# Nanobody substitutions against a Sphingobacterium uracil-DNA glycosylase-like protein

The target is a uracil-DNA glycosylase-like domain-containing protein from Sphingobacterium.

Target sequence: MRKKSFLPLVNSTTEILILGSLPGDKSLAENEYYAHPQNRFWKVITNLFNAPEQTNYTEKIDLLLKNNIGLWDVCAEASRPGSMDLAIQNEVPNPIDELLQTFPTITQIIFNGQKAYSLYLKHFNKREDIMYRCLPSTSPANAKSNLENLIQHWRIIISD

Starting nanobody, numbered sequentially rather than by an antibody scheme: QVQLVESGGGLVQPGGSLRLSCVASGFTITDPSTYSMGWFRQAPGKEREGLSRISIRDGGTTSYSDSVKGRFTISRDNAKNTVYLQMNSLKPEDTAVYYCARLARDESREKPRYYWGQGTQVTVSS

A model of the two together, with the target as the first chain:
């Protein structure tokens, strides 16, 4: 079954683009980034910016964008039996080079997990004027990282 | 001392053109620490927004925001240590202070950051 990613969440002040690999099945069902209740992404983000965890989705998106952080995924479309990133096959990448050409304020790309990073390197060349960082996945499938470890590693998105 | 000095701003009628210049001193725009040069603007009561960026090291790859794509052109003259913004088909909503910016890595920091000029006023009005 072919699964399709969302439109990018960016604006004219976005400096950091966070990339996943492909939205999970719960996210696709809810039409929201990182909708799985066990995904720690929003817990990490709200902690880093001192916002309430109960913040609704629209307010979560506004929180990211006002802090110059955007969201997308590496894959526009792919086959994925189940929900595991390891099962991603026959991917078509998103037009990320075109996005970077349209949003000149983006100077960093942060990968949410190693699979996103590996897929990026498969389809794109790194630019010399963009900093690339791979952070531990916030997905519940990443059993090696607890919330406190994730917050520590993800703090780089607010550091100078 | 490192400086970016913008010039070429002023008053222009809608539909008009201006060419902004940004002269760098205290560093060379092709210096290895410089990743890109860019242009931003800030209108009263609004956030500073990015308009255009030109990569220094990868053959001059350019980027433009949707608000200026097709109307504005970034270019550089390495011999003059200067970056330009050619602004055509100007609209009243282009009224703002325009800033030249250098994206560079400071030796004391891990990630590159923007260093700003003082800005030049552009006013588009009848």
């Amino acid at each position: 079954m072919r699964k399709k990613s969302f439109l990018p969440l960016v604006n004219s002040t976005t400096e950091i683009l966070i990339l996943g690999s492909l939205p999970g099945d719960k996210s696709l069902a809810e039409n929201e980034y990182y909708a799985h209740p066990q995904n720690r992404f929003w817990k990490v983000i709200t902690n880093l910016f001192n916002a309430p965890e109960q913040t609704n989705y629209t307010e979560k998106i506004d929180l990211l964008l006002k802090n110059n952080i955007g969201l997308w995924d590496v894959c526009a479309e792919a086959s994925r039996p189940g929900s595991m990133d390891l099962a991603i096959q026959n991917e078509v990448p998103n037009p990320i080079d075109e996005l970077l050409q349209t949003f000149p304020t983006i100077t960093q790309i942060i990968f949410n997990g190693q699979k996103a990073y590996s897929l990026y390197l498969k389809h794109f060349n790194k630019r010399e004027d963009i900093m690339y960082r791979c952070l531990p996945s916030t997905s519940p499938a990443n059993a090696k990282s607890n919330l406190e470890n994730l917050i520590q590693h993800w703090r780089i998105i607010i550091s100078d | 001392q490192v400086q970016l000095v913008e010039s070429g701003g002023g008053l222009v009628q809608p539909g008009g053109s201006l060419r902004l210049s940004c002269v760098a001193s205290g560093f060379t725009i092709t210096d290895p620490s410089t990743y890109s040069m860019g242009w931003f603007r800030q209108a009263p009561g609004k956030e500073r927004e990015g308009l255009s960026r030109i990569s220094i090291r990868d053959g001059g790859t350019t980027s433009y925001s949707d608000s200026v794509k097709g109307r504005f052109t970034i270019s550089r003259d390495n011999a003059k240590n200067t970056v330009y913004l050619q602004m055509n088909s100007l609209k009243p909503e282009d009224t703002a202070v325009y800033y030249c910016a250098r994206l560079a890595r400071d030796e004391s920091r891990e990630k590159p950051r923007y260093y700003w000029g003082q800005g030049t006023q552009v006013t588009v009005s009848s």

Every structure and binding outcome described here is a computer prediction, not a measurement.

## Positions across the three CDRs

What happens when the binder's arginine 53, in CDR2, is changed to isoleucine?

Prediction: The substitution is expected to hurt. Neither the starting design nor this mutant can be placed reliably on the target, so contacts cannot explain the result. Chemically, a long, positively charged hydrogen-bond donor gives way to a branched hydrocarbon. The starting design remains the current lead.

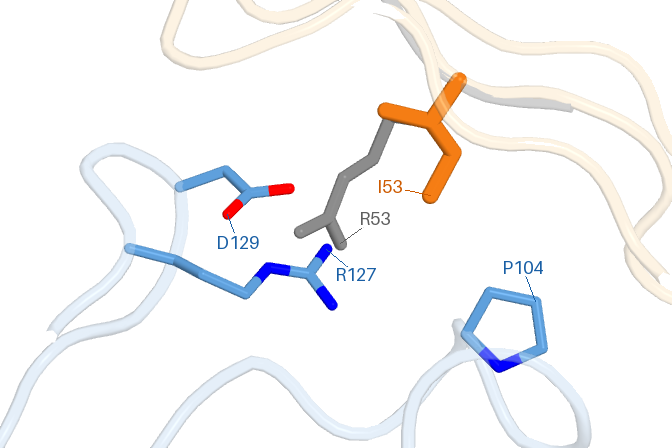
Arginine 53 to isoleucine, with the old binder laid onto the new pose, showing the old side chain in gray, the new one in orange and target Pro104, Arg127 and Asp129 in blue. Throughout, dashed lines are the polar contacts of just the one model drawn; the text goes by what most predictions agree on, which may be fewer bonds.

How does a small polar replacement, arginine 53 to serine, compare with the current lead?

Prediction: This mutant is also a poorer predicted binder and is set aside. Its position on the target is uncertain. Serine can form hydrogen bonds but lacks arginine's reach and charge, which suggests that polarity alone is not enough here.

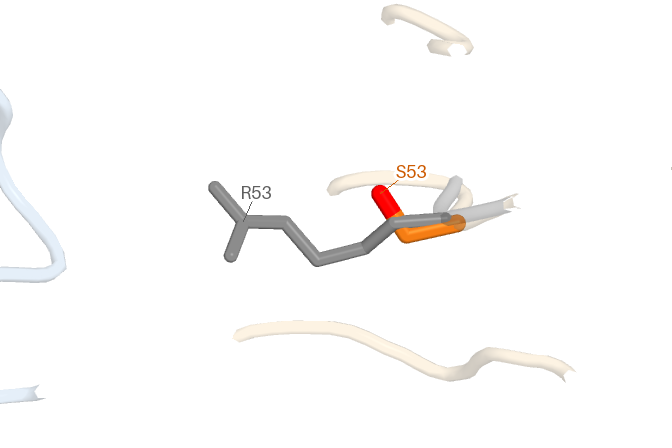
Arginine 53 to serine, with the old binder laid onto the new pose and no target residue close enough to draw.

In the binder's CDR3, what is the effect of leucine 103 to glutamine?

Prediction: Predicted affinity decreases, so Leu103 stays. Glutamine puts a polar amide in place of a hydrophobic side chain of similar size. The position may prefer nonpolar chemistry, but there is no dependable model of the complex to show why.

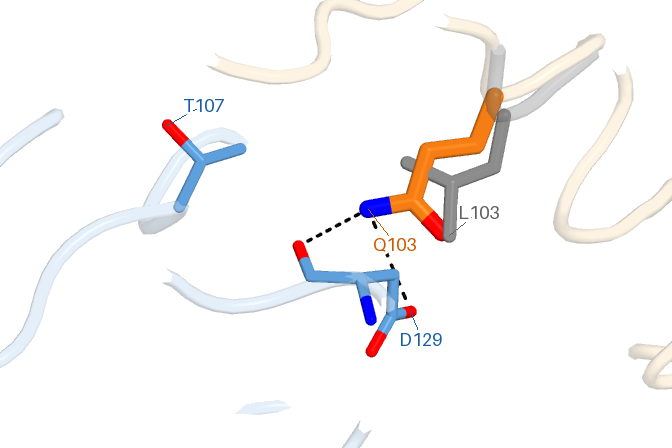
Leucine 103 to glutamine near target Thr107 and Asp129, with the old binder laid onto the new pose.

What follows from combining tyrosine 35 to arginine in CDR1 with lysine 111 to arginine in CDR3?

Prediction: The pair is predicted to be tolerated, with about the same result as the current lead. The first substitution trades an aromatic ring for a positive charge, and the second keeps a charge while changing its shape. The binding geometry remains unresolved, and the two could be individually neutral or could offset each other. Neither is carried forward.

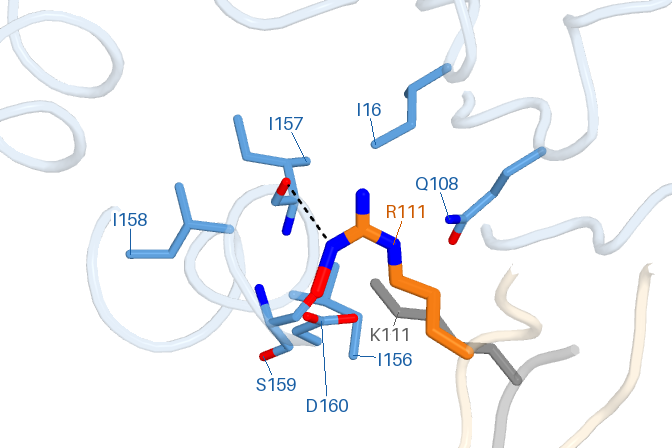
Lysine 111 to arginine, with target Ile16, Gln108 and the stretch from Ile156 to Asp160.

What does reversing a CDR2 charge, arginine 53 to glutamate, do?

Prediction: The mutant is predicted to bind worse, and the current lead is unchanged. Again there are no trustworthy contacts to compare. Hydrophobic, small polar and acidic replacements all fall short, so arginine's length, its positive charge or both probably matter.

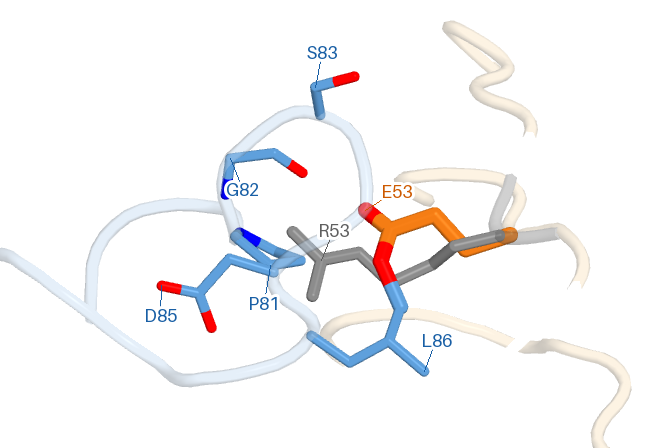
Arginine 53 to glutamate, with the old binder laid onto the new pose, beside target Pro81, Gly82, Ser83, Asp85 and Leu86.

How does the binder fare with serine 36 to phenylalanine in CDR1 together with lysine 111 to arginine in CDR3?

Prediction: Predicted affinity increases greatly, and this mutant becomes the current lead with both substitutions. The nanobody now takes up a well-defined position. Its Phe36 rests against target Asp129, while its Arg111 forms salt bridges with target Glu15 and Asp160 and lies against Met131.

Phenylalanine offers much more contact surface than serine, and arginine's broad guanidinium group suits a pair of carboxylates. Arg111 gives no net gain alongside Arg35, which hints that Phe36 matters. However, neither substitution is tested alone, so the credit belongs to the pair.

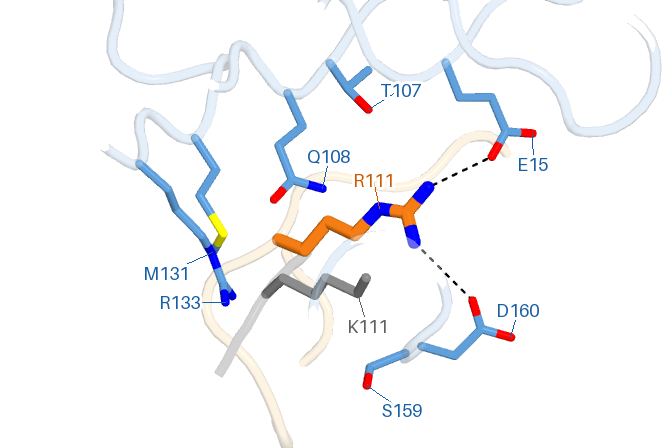
Lysine 111 to arginine among target residues including Glu15, Met131 and Asp160.

## CDR1 and the later part of CDR3

What results from tyrosine 35 to proline in CDR1 plus arginine 111 to isoleucine in CDR3?

Prediction: The combination is predicted to be damaging and is not kept. In the current lead, Tyr35 hydrogen-bonds to the backbone of target Glu128 and sits against Glu128 and Asp129. Proline only grazes Glu128. Ile111 contacts target Gln108 but gives up the salt bridges to Glu15 and Asp160 and the contact with Met131.

Elsewhere, binder Arg53 gains contact with target Asp129, while binder Asp58 comes near target Glu128, bringing negative charges together. Lost polar interactions, this repulsion and proline's constraint on the loop could all contribute.

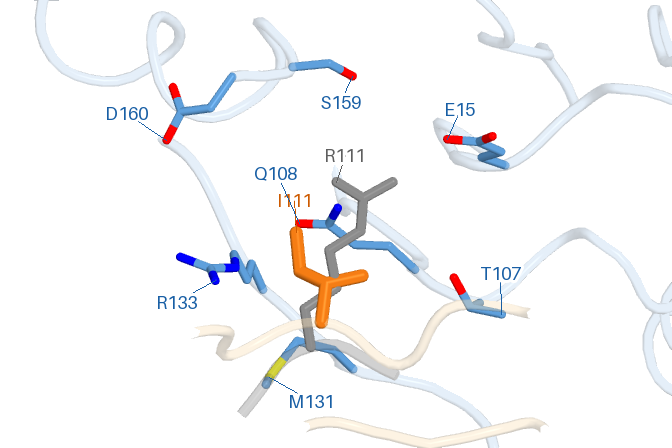
Arginine 111 to isoleucine, with target residues including Glu15, Gln108, Met131 and Asp160.

Within CDR3, what is the effect of proline 112 to phenylalanine combined with tyrosine 114 to arginine?

Prediction: This is a far poorer predicted binder, and both substitutions are dropped. In the current lead, Pro112 makes a backbone hydrogen bond to target Thr107 and nestles against Thr107, Asp129 and Ile130. Binder Tyr114 hydrogen-bonds to the backbone of target Pro104 and covers Pro104, Thr105 and Thr107.

The mutant no longer has a reliable placement. A compact proline may hold the loop in shape where phenylalanine would crowd it, and arginine may be a poor substitute for tyrosine's flat ring. Either substitution, or both, could be responsible.

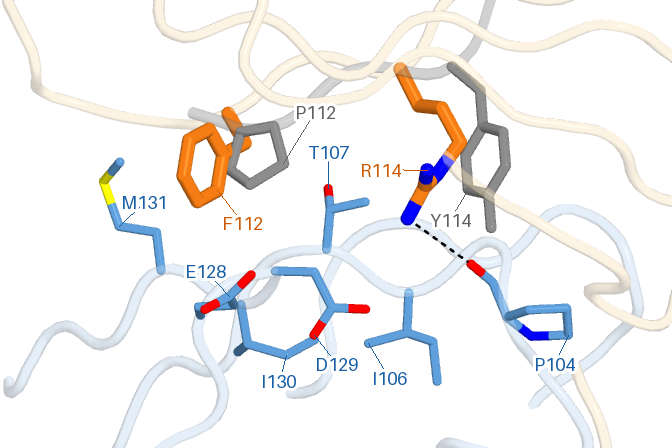
Proline 112 to phenylalanine and tyrosine 114 to arginine, with target Pro104, Ile106, Thr107 and Glu128 through Met131.

What about tyrosine 35 to phenylalanine in CDR1, paired with arginine 109 to glutamate in CDR3?

Prediction: Predicted affinity is about the same, and the current lead stays. Without the hydroxyl, Phe35 loses the hydrogen bond to the backbone of target Glu128, yet its ring still meets Glu128 and Asp129. Binder Arg109 has no persistent target partner, whereas Glu109 sits near the like charge of target Asp160. Neither apparent drawback shows in the net result, suggesting that the hydroxyl at position 35 is dispensable.

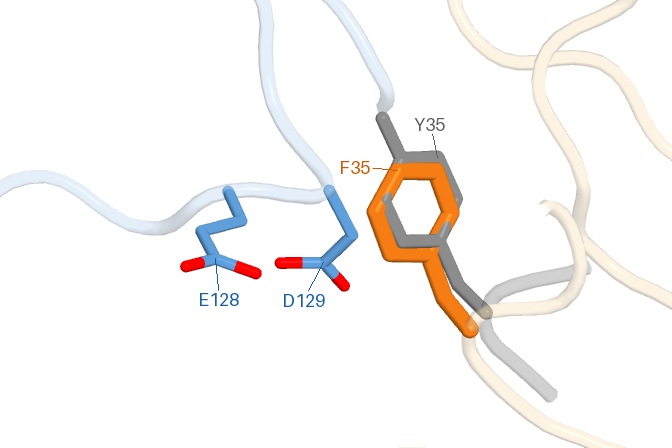
Tyrosine 35 to phenylalanine beside target Glu128 and Asp129.

## The start of CDR3 and neighboring CDR1

What happens when a CDR3 side chain is shortened, leucine 103 to valine?

Prediction: The mutant is predicted to bind far better and becomes the current lead. Leu103 lies against target Asp129, whereas Val103 only brushes Thr107, and the nanobody shifts on the target. Binder Phe36 gains contact with target Thr107, framework Gly50 forms a backbone-to-backbone hydrogen bond with target Ser12, and binder Arg53 hydrogen-bonds to the backbone of target Pro104.

In exchange, binder Tyr35 loses its hydrogen bond and packing with target Glu128, and framework Phe40 leaves target Pro104. Since valine itself touches so little, the benefit probably comes from letting the rest of the interface settle differently. Given glutamine's poorer result in the starting design, this position seems to favor a compact, nonpolar residue.

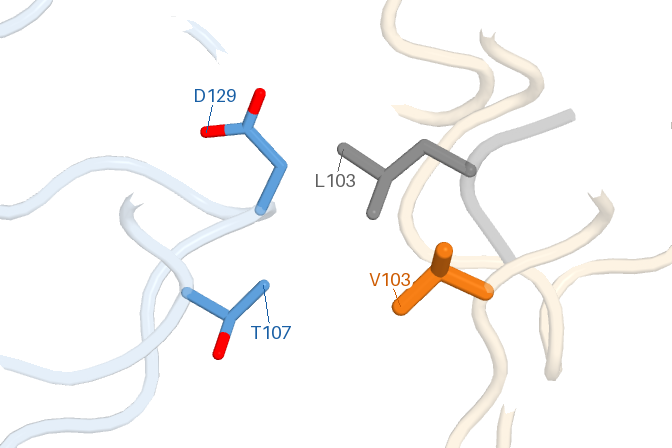
Leucine 103 to valine, with target Thr107 and Asp129.

How does serine 33 to asparagine, in CDR1, affect the binder?

Prediction: It is expected neither to help nor to hurt, and Ser33 is retained. Neither side chain makes lasting contact with the target, so exchanging one small polar group for another plausibly leaves the interface alone.

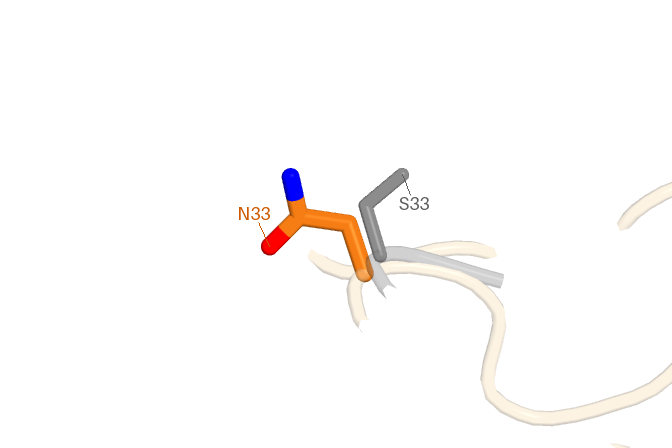
Serine 33 to asparagine, with no target residue near enough to draw.

## The middle of CDR3

What is the effect of glutamate 110 to aspartate, which keeps this binder residue's charge on a shorter side chain?

Prediction: The substitution is predicted to be tolerated without a clear gain, so Glu110 stays. Both residues make a backbone hydrogen bond and a salt bridge with target Arg133, but aspartate loses the contact with Ile156. Nearby, binder Arg111 gains a hydrogen bond to the backbone of target Ile158 and moves off Ile16, while binder Pro112 picks up target Gln108. These small exchanges appear to balance.

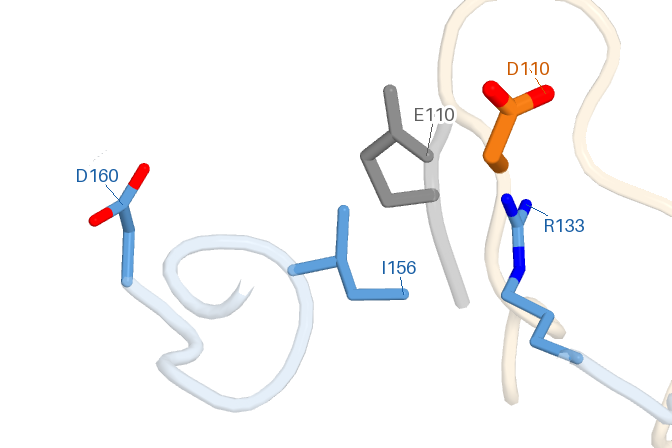
Glutamate 110 to aspartate, with target Arg133, Ile156 and Asp160.

How does the binder respond to arginine 105 to tyrosine in the same loop?

Prediction: This substitution is predicted to be advantageous, and the mutant becomes the current lead. Arg105 has no consistent target contact, whereas Tyr105 lies against target Met131. Aromatic rings pair well with methionine's polarizable, hydrophobic side chain, which may explain the gain.

Other contacts move too. Binder Glu49 meets target Ser12, binder Val103 settles against target Thr107, and binder Arg109 hydrogen-bonds to the backbone of target Ser159. Binder Glu110 loses its salt bridge to target Arg133 and its contact with Ile156, and binder Arg111 loses its salt bridge to target Glu15. Predicted affinity can therefore rise even as salt bridges disappear.

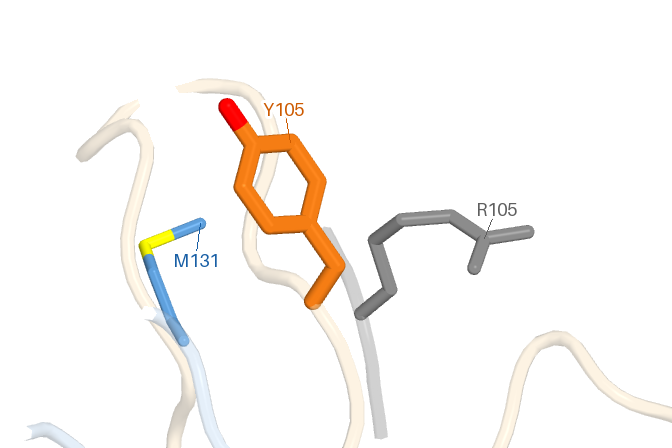
Arginine 105 to tyrosine beside target Met131.

What does arginine 109 to histidine do at the binder's contact with the target's C-terminal end?

Prediction: Predicted affinity hardly changes, and Arg109 is kept. Arginine hydrogen-bonds to the backbone of target Ser159 and Asp160 and rests against Asp160. Histidine no longer bonds to Ser159, but it still touches and hydrogen-bonds to Asp160. Because histidine is usually uncharged, a full positive charge seems unnecessary here.

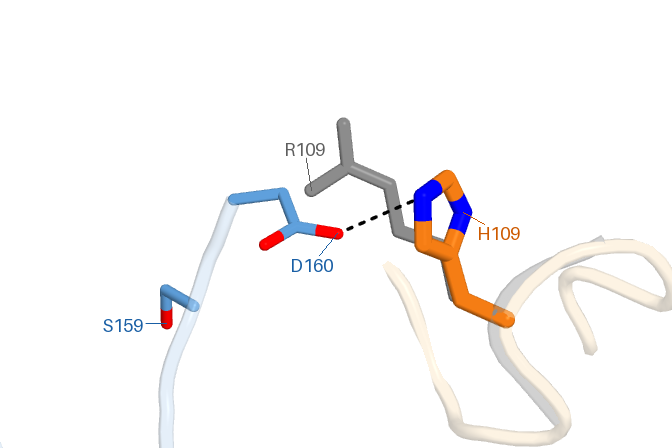
Arginine 109 to histidine, with target Ser159 and Asp160.

What happens when a binder charge is removed by changing glutamate 110 to leucine?

Prediction: The mutant is predicted to bind about as well as the current lead and is not adopted. The hydrogen bond to target Arg133 uses the backbone of residue 110, so leucine preserves it, although binder Arg109 loses its bond to the backbone of target Ser159. Glu110's salt bridge is already absent in the current lead, which may be why its charge is easily spared.

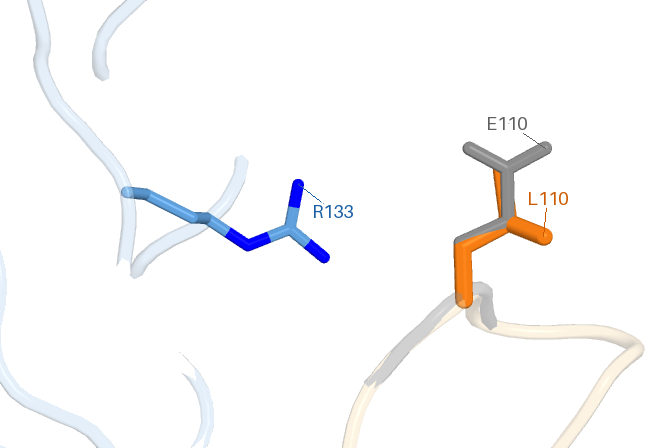
Glutamate 110 to leucine next to target Arg133.

## The CDR2 face

What is the outcome of arginine 53 to glycine together with threonine 62 to alanine, both in CDR2?

Prediction: The pair is expected to hurt severely, and the current lead stands. Before the change, Arg53 hydrogen-bonds to the backbone of target Pro104 and Ile106, lies along Pro104 and forms a salt bridge with Asp129, despite the nearby positive charge of target Arg127. Binder Thr62 makes only glancing contact with target Gln101.

The mutant has no dependable binding geometry. Loss of the arginine side chain is the likelier cause, given its contacts and the poorer results of isoleucine, serine and glutamate in the starting design. A contribution from Ala62 cannot be excluded.

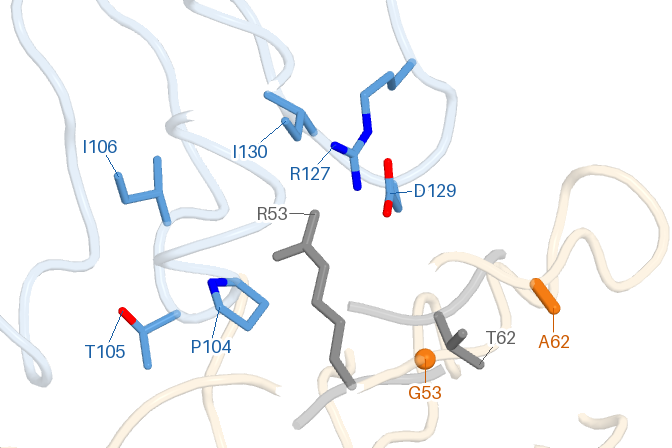
Arginine 53 to glycine and threonine 62 to alanine, with target Pro104, Thr105, Ile106, Arg127, Asp129 and Ile130.

## The whole interface

The best design in the series carries serine 36 to phenylalanine, leucine 103 to valine, arginine 105 to tyrosine and lysine 111 to arginine. It is predicted to bind far better than the start, with a confidently modelled interface.

Final sequence: QVQLVESGGGLVQPGGSLRLSCVASGFTITDPSTYFMGWFRQAPGKEREGLSRISIRDGGTTSYSDSVKGRFTISRDNAKNTVYLQMNSLKPEDTAVYYCARVAYDESRERPRYYWGQGTQVTVSS

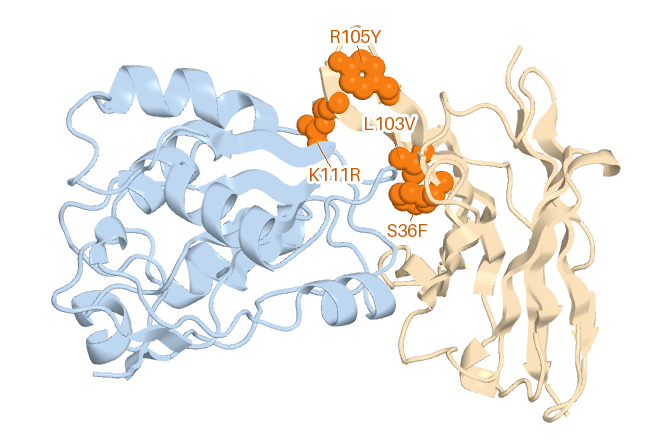
The whole final complex, with the target in pale blue, the binder in pale orange and the side chains that differ from the start as orange spheres.

The predictions favor a binder that covers the target's loops around Pro104 to Thr107 and Asp129, then reaches across Met131 to the C-terminal end. Arginine is favored at binder position 53, where it links the target's backbone to Asp129. Phe36 and Arg111 are favored as a pair: in the final complex, the ring meets target Thr107 and the arginine hydrogen-bonds to the backbone of target Ile156 and Ile158.

In CDR3, the predictions favor a compact valine at 103, an aromatic tyrosine at 105 facing target Met131, and retention of Pro112 and Tyr114 around target Thr107. Binder positions 33, 109 and 110 accept the alternatives tried, and position 35 accepts phenylalanine or arginine in the pairs tested.

The predictions argue against replacing Arg53 or placing glutamine at 103. They also disfavor Pro35 with Ile111 and, more strongly, Phe112 with Arg114, although the cost within each pair cannot be assigned to one residue.